The starting design is a helical minibinder of 72 residues, modelled against a DUF7336 domain-containing protein from Eubacteriales. Both the structures and the binding outcomes described here come from computation, and none has been measured in a laboratory.

Target sequence: MKVYVITSGEYSDYCIRTVALSREKAELICAMLNSEKRYYCDVATIEEYDTDELQCDANEDVGLCYEAAFNYKTLKNIYFDEPFYSFARNEIKREISGHGYEILIAATFPKDMPQEKARKIMKDRVSKWKAEQEGL

Starting design: QSLVEIMIEKVSKIKDPMMQLILLSEILDDVRSIEDMEKILEATIKTGKDNGVKASGNIKRIERRIERKKAS

Backbone model:
């Protein structure tokens, strides 16, 4: 099976941005990244891998992702569940649900990081973001 | 056969069960219907059970997304 890894940078600056299961989606993501410089300075490219080849490298780029969600107006927490296995993520998203807009903060940590430490970092990040919104 | 079912079938052939969980999670980000989310949930549960890999966090993430979709 083929997977498509969207990467940027060279040598010590090399990083994986995301992975796609179709060439069409990978090309769309890559085109979007290359058209919007505010997300990234280096050119994004697509690397095609057989899934057997990806196994070793994926273990180095895999971690435990923690997601924290809260309401963007009331700032009331909605959930902060147990972590899930993921490629590296570091994102803040605004999503719309039947209960209004919510903010989702997600970050991936090393698999062997103590869960209490990762949760504290996430809680501090959420608190910092909320404090910045109240100052606006 | 739907696009989601095709992608799940392809992922099921991957030898590394942790990579299966991760790629099922990537597919989840691209689907909009509860029906498709439930297919990904079933596949994620199966991967964890068949391979003896801890999938509880990945399962919970999918369950959360289904819950949020039903509320909207």
């Amino acid at each position: 099976m083929k997977v498509y890894v969207i990467t940027s940078g060279e040598y010590s600056d090399y990083c994986i941005r995301t992975v796609a299961l179709s060439r069409e989606k990978a090309e769309l993501i890559c085109a979007m990244l290359n058209s919007e410089k505010r997300y990234y300075c280096d050119v994004a490219t697509i690397e095609e891998y057989d899934t057997d080849e990806l196994q070793c490298d994926a273990n180095e780029d895999v971690g435990l992702c923690y997601e924290a969600a809260f309401n963007y107006k009331t700032l009331k927490n909605i959930y902060f569940d147990e972590p899930f296995y993921s490629f590296a993520r570091n994102e803040i998203k605004r999503e719309i649900s039947g209960h209004g807009y919510e903010i989702l903060i997600a970050a991936t940590f090393p698999k062997d990081m103590p869960q209490e430490k990762a949760r504290k970092i996430m809680k501090d990040r959420v608190s910092k973001w909320k404090a910045e919104q109240e100052g606006l | 056969q739907s696009l989601v079912e095709i992608m799940i079938e392809k992922v099921s052939k991957i030898k590394d069960p942790m990579m299966q969980l991760i790629l099922l999670s990537e597919i989840l980000d691209d689907v909009r219907s509860i029906e498709d989310m439930e297919k990904i949930l079933e596949a994620t549960i199966k991967t964890g059970k068949d391979n003896g890999v801890k999938a509880s966090g990945n399962i919970k993430r999918i369950e959360r997304r289904i819950e949020r979709k039903k509320a909207s």

The binder rests mainly on its second and fourth helices. From the second, Met19 and Ile22 cover a largely hydrophobic patch formed by target Leu54, Val62, Tyr85 and Phe87, while Glu26 and Asp29 pair with target Arg89. From the fourth, Asn58 lies against target Phe84, and Arg61, Arg64 and Arg68 form salt bridges with target Glu67, Asp81 and Glu102, respectively. Lys10, in the first helix, touches target Met1.

The first candidate changes Asp16 to Gln, Arg32 to Asp and Asn58 to Tyr, and is a better predicted binder than the start. Gln16 gives a previously idle loop position hydrogen bonds to the backbone of target Thr51, Asp52 and Leu54. Tyr58 keeps the contact with target Phe84 and the hydrogen bond to the Tyr85 backbone, while position 32 stays off the interface. No change can be credited alone, and all three pass into the running best.

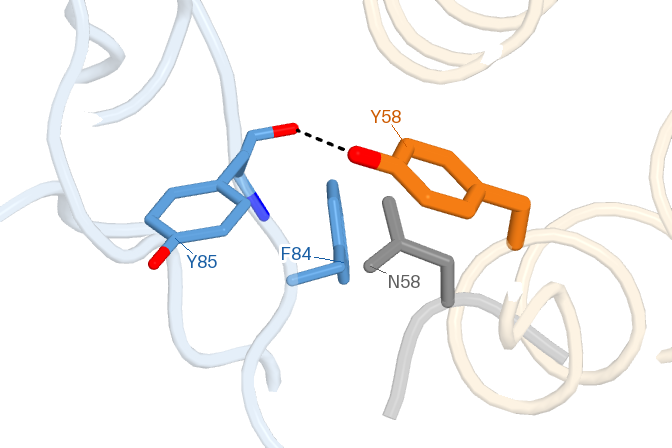
Asn58 to Tyr beside target Phe84 and Tyr85, with the old side chain gray, the new one orange and target residues blue. Throughout, dashed lines are the polar contacts of just the one model drawn; a bond that most other predictions lack is treated as absent in the text.

With Asp29 to Lys and Arg68 to Ser, the design is predicted to bind far more weakly. Lys29 puts a positive charge beside target Arg89, where there was a salt bridge. Serine is too short to keep Arg68's contacts with target Tyr79, Glu102 and Leu104.

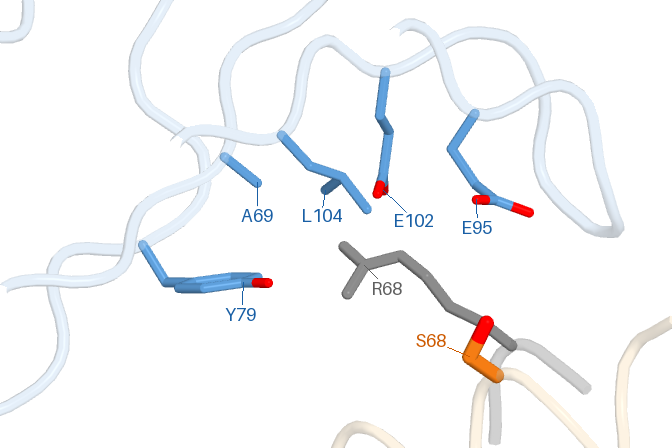
Arg68 to Ser, with target Tyr79, Glu102 and Leu104.

Changing Ser56 to Gln and Tyr58 to Trp leaves predicted binding about the same, and neither is kept. Gln56 gives up a hydrogen bond to target Glu82, while Trp58 retains the tyrosine's contacts and also packs against target Tyr85. These effects may cancel, or both may be small.

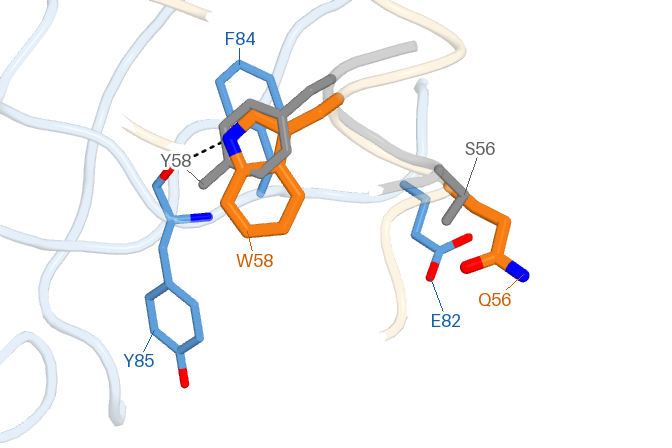
Tyr58 to Trp and Ser56 to Gln, near target Glu82, Phe84 and Tyr85.

Met19 to Phe, Glu26 to Lys and Arg64 to Gln together make a much poorer predicted binder. It cannot be placed reliably on the target, so only the old contacts offer clues. A rigid ring replaces the flexible methionine against target Thr51, Leu54 and Cys56, and target Arg89 and Asp81 each lose an oppositely charged partner.

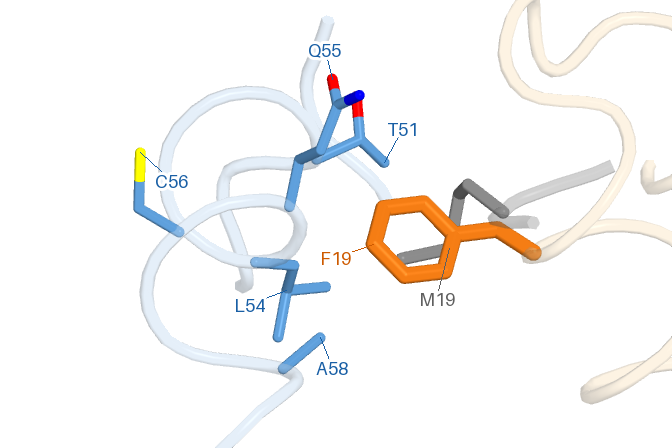
Met19 to Phe, with target Thr51, Leu54 and Cys56.

The next candidate, Ile22 to Ala with Glu26 to Ser, is predicted to bind much more weakly and also lacks a dependable pose. Alanine probably leaves a gap where isoleucine met target Cys56, Tyr85 and Phe87, and serine cannot form the salt bridge to target Arg89.

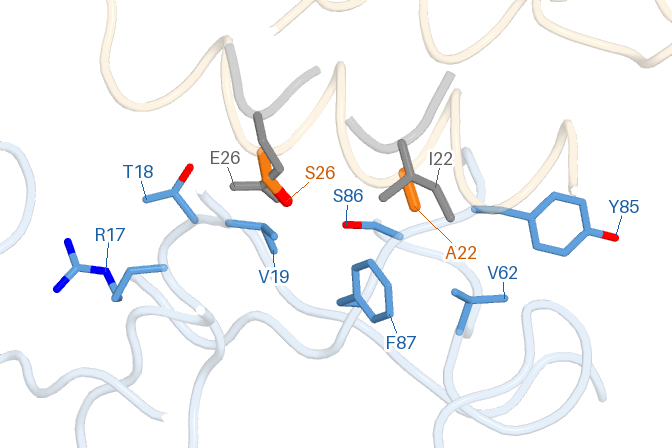
Ile22 to Ala and Glu26 to Ser, near target Val62, Tyr85 and Phe87.

Combining Val11 to Trp, Ile14 to Tyr and Arg61 to Tyr gives a far poorer predicted binder, with its placement unresolved. The rings at 11 and 14 may crowd the area around target Met1 and Thr51, and Tyr61 lacks the charge that paired with target Glu67.

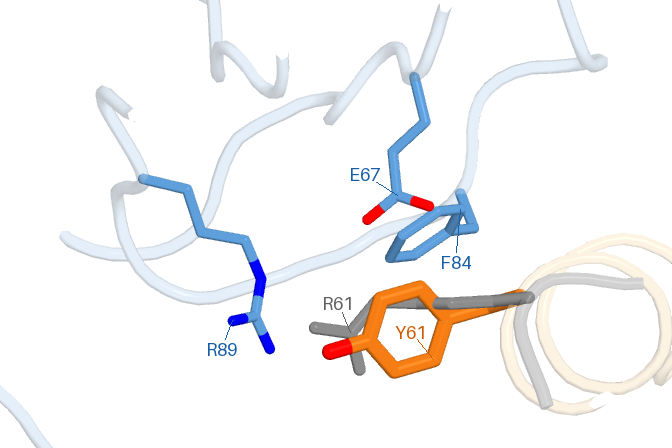
Arg61 to Tyr, overlaid on the earlier pose, with target Glu67, Phe84 and Arg89.

A candidate carrying Lys15 to Gly, Ile27 to Met and Arg68 to Gln is predicted to bind far more weakly. Met27 gains packing against target Leu21, but Gly15 loses most of the contact with target Asp52. Neutral Gln68 only grazes target Tyr79 and Leu104 and drops the Glu102 salt bridge, a plausible source of the loss.

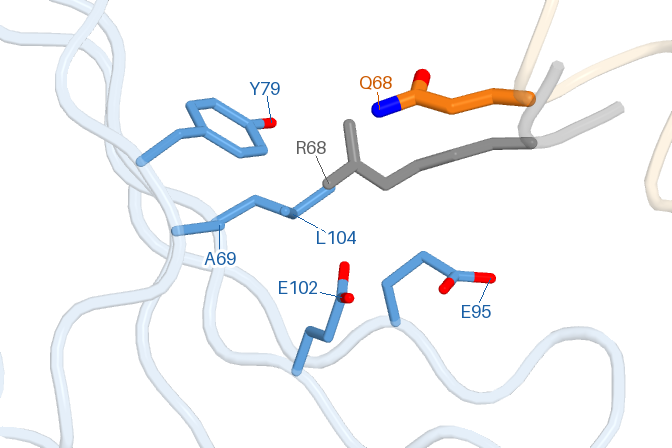
Arg68 to Gln, with target Tyr79, Glu102 and Leu104.

Lys15 to Arg, Met19 to Thr and Lys60 to His yield a much poorer predicted binder. Arg15 gains a salt bridge to target Asp52, but the short Thr19 keeps only target Leu54 from the methionine's contacts, and His60 scarcely reaches target Asp81. The lost packing seems to outweigh the new charge pair.

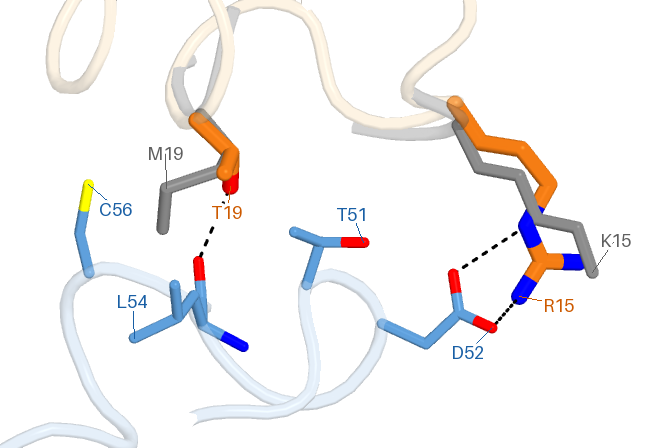
Met19 to Thr and Lys15 to Arg, near target Thr51, Asp52, Leu54 and Cys56.

After Lys15 to His, Met19 to Glu and Arg61 to Thr, the design is predicted to bind much more weakly, and no trustworthy pose emerges. Glu19 would bring a charge against hydrophobic target Leu54, and Thr61 cannot reproduce the salt bridge to target Glu67. Either could contribute.

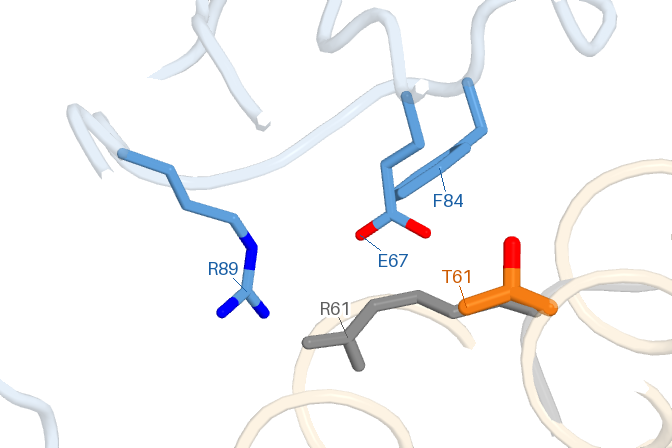
Arg61 to Thr, superimposed on the earlier pose, with target Glu67, Phe84 and Arg89.

Gln16 to Asp, Lys54 to Asp and Tyr58 to His are predicted to bind about as well as the running best, which stays in place. Asp16 trades the glutamine's hydrogen bonds for one to the backbone of target Cys56, and packs against Gln55. Binder position 54 loses its salt bridge to target Glu82, while His58 preserves the contacts with target Phe84 and Tyr85.

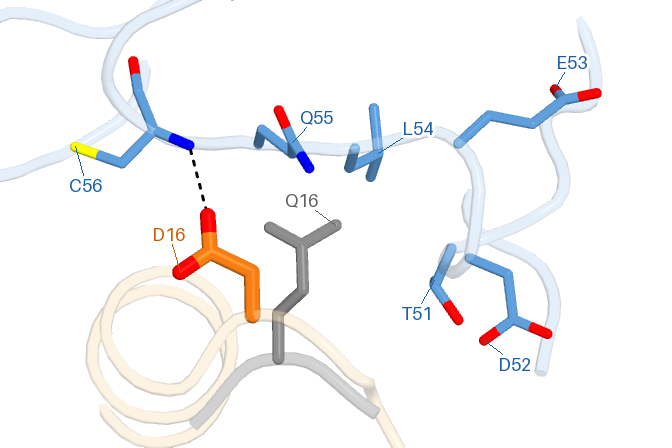
Gln16 to Asp, beside target Thr51, Asp52, Leu54, Gln55 and Cys56.

Pairing Gln16 to Asp with Met18 to Gln makes a better predicted binder. Asp16 again engages target Gln55 and Cys56, and Met19 now reaches Gln55 too. Gln18 lies against target Cys56 and Tyr85 just as methionine did, so the contacts do not reveal its contribution. This becomes the running best, with the original aspartate restored at 16.

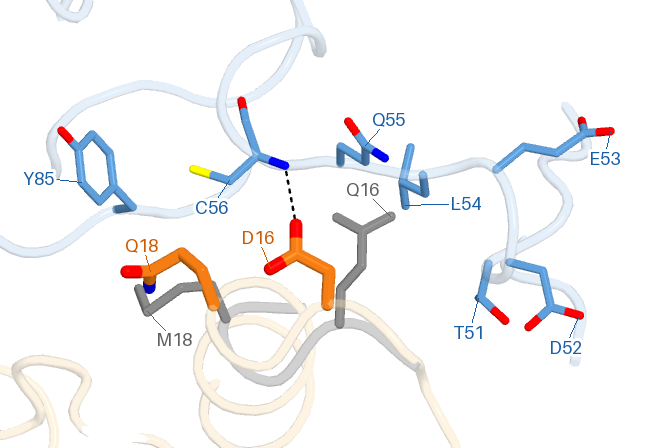
Gln16 to Asp and Met18 to Gln, near target Gln55, Cys56 and Tyr85.

Ile22 to Lys, on its own, is predicted to bind far more weakly, with no reliable placement. Isoleucine nestles among target Cys56, Val62, Tyr85, Ser86 and Phe87, where a lysine would probably be shielded from water without an acidic partner. Because nothing else changes, this is direct evidence that position 22 matters.

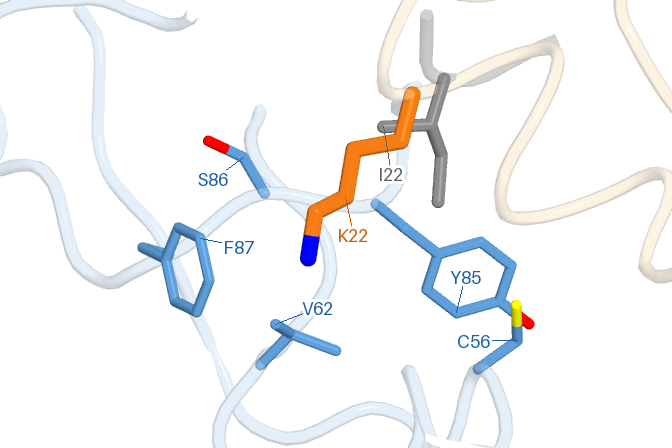
Ile22 to Lys, among target Cys56, Val62, Tyr85, Ser86 and Phe87.

With Lys10 to His, Glu26 to Arg and Ile27 to Met, predicted binding is essentially unchanged, and the candidate is set aside. The binder shifts, and both salt bridges to target Arg89 disappear. Arg26 instead bonds to the backbone of target Ile16, despite lying near the like-charged Arg17, and Met27 makes little contact. His10 meets target Ala20, Leu21 and Lys25, and the first helix gains packing on target Ile29 and Met32, which may offset the losses.

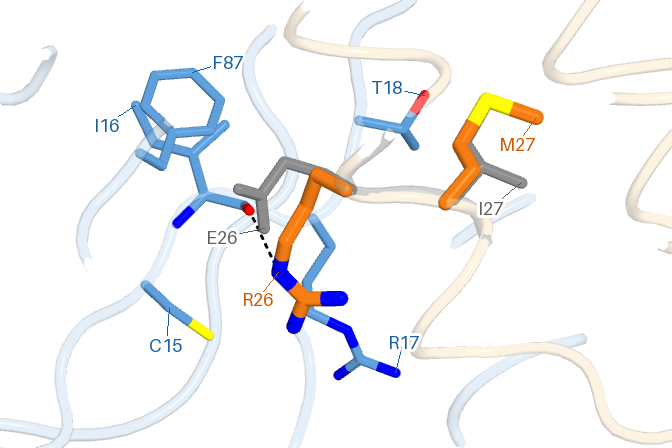
Glu26 to Arg and Ile27 to Met near target Ile16, Arg17 and Phe87, with the old binder laid onto the new pose.

Tyr58 to Met with Arg68 to Lys is a poorer predicted binder. Met58 still touches target Phe84, but the hydrogen bond to the Tyr85 backbone is gone. Lys68 bonds to target Tyr79 yet misses Glu102 and Leu104, which suggests that a positive charge needs arginine's reach and shape here.

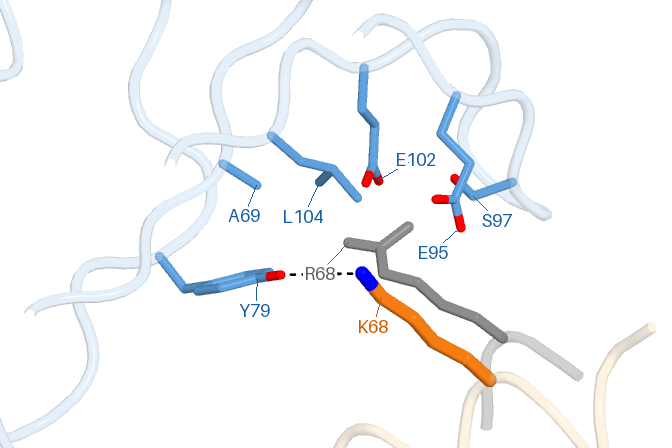
Arg68 to Lys, with target Tyr79, Glu102 and Leu104.

The single change Lys10 to Gln is predicted to bind more tightly. Lysine only brushed target Met1, whereas glutamine packs against target Ala20 and Lys25 and hydrogen-bonds to the Leu21 backbone. Binder Leu3 also gains contacts with target Ile29, Met32 and Leu33. Removing a positive charge may let the first helix settle beside target Lys25. Gln10 joins the running best.

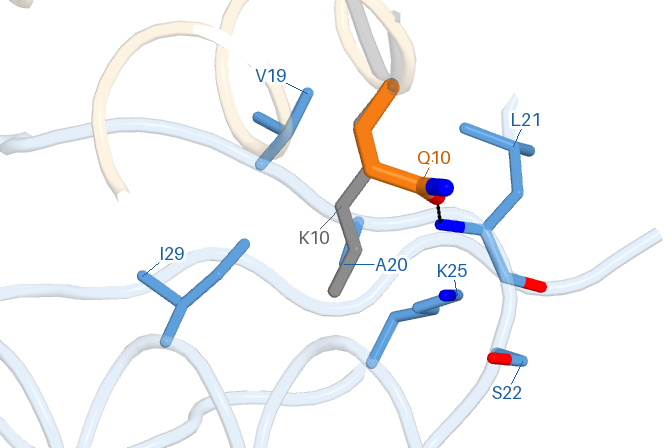
Lys10 to Gln near target Ala20, Leu21 and Lys25, with the old binder overlaid on the new pose.

Gln10 to Ala, Ser25 to Leu and Arg64 to Tyr produce a poorer predicted binder. Ala10 still packs but loses the hydrogen bond to target Leu21, and binder Leu3 slips off target Ile29 and Leu33. Leu25 meets target Phe84 in place of a backbone bond to Arg89. Tyr64 exchanges the salt bridge to target Asp81 for a hydrogen bond to Glu102. The new contacts apparently do not repay those lost.

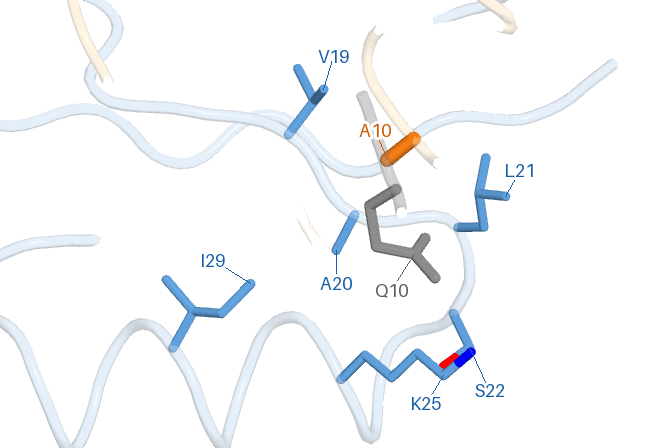
Gln10 to Ala, beside target Val19, Ala20, Leu21 and Lys25.

Changing Leu3 to Val, Ile22 to Tyr and Asp30 to Asn gives a far poorer predicted binder whose pose is uncertain. Valine shortens the reach toward target Ile29, Met32 and Leu33, tyrosine may be too large for the isoleucine's site, and asparagine removes the charge that paired with target Arg17.

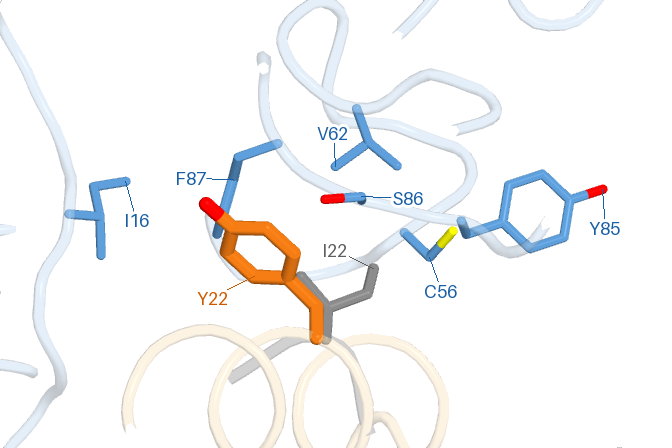
Ile22 to Tyr, laid onto the earlier pose, with target Val62, Tyr85 and Phe87.

The candidate with Ile6 to Arg, Leu23 to Met and Arg61 to Trp is predicted to bind much more weakly, in a shifted pose. Arg6 abandons the packing against target Leu28 and Ile29, neighboring first-helix contacts fall away, and Met23 leaves target Val19. Trp61 packs broadly, including against target Phe84, but has no charge to offer Glu67.

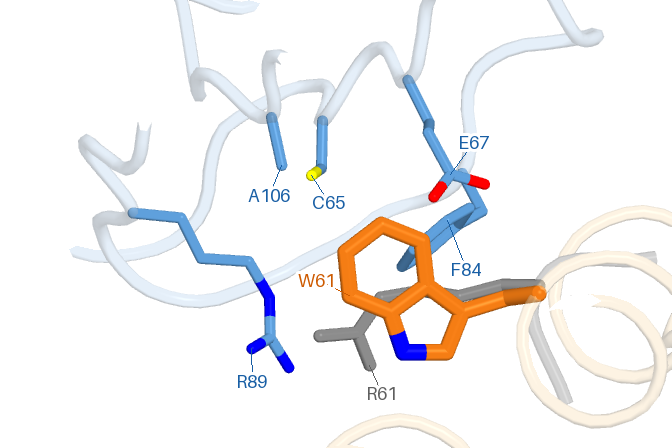
Arg61 to Trp, with target Glu67, Phe84 and Arg89.

The best design overall is the one completed by Lys10 to Gln, and it also differs from the start by Met18 to Gln, Arg32 to Asp and Asn58 to Tyr. It is a far better predicted binder than the start, with a confidently modelled interface.

Final design: QSLVEIMIEQVSKIKDPQMQLILLSEILDDVDSIEDMEKILEATIKTGKDNGVKASGYIKRIERRIERKKAS

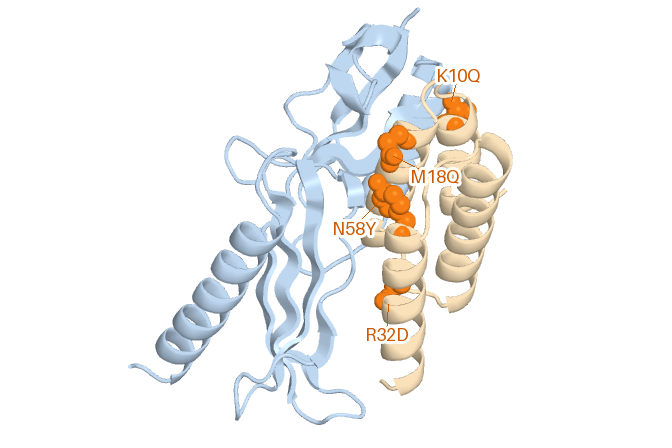
The final complex, with the target pale blue, the binder pale orange and side chains that differ from the start as orange spheres.

For this target, the predictions favor a hydrophobic center flanked by matched charges. Binder position 22 suits a medium-sized nonpolar side chain such as isoleucine, set among target Val62, Tyr85 and Phe87, and position 19 suits methionine against target Leu54 and Phe87. On the first helix, neutral Gln10 bonds to the target's backbone, and Leu3 and Ile6 cover the helix around target Ile29. Position 58 appears to accept tyrosine, tryptophan or histidine, each of which packs against target Phe84 and bonds to the Tyr85 backbone.

Around that center, the predictions favor arginines at binder positions 61, 64 and 68, facing target Glu67, Asp81 and Glu102. Acids at 26 and 29 face target Arg89 and one at 30 faces Arg17, although a shifted pose tolerates arginine at 26. The changes to avoid are charged, much smaller or aromatic side chains at 19 and 22, and replacement of the three arginines. Only the two lysine-related changes, Ile22 to Lys and Lys10 to Gln, are tested singly, so the other preferences are inferred from combined changes.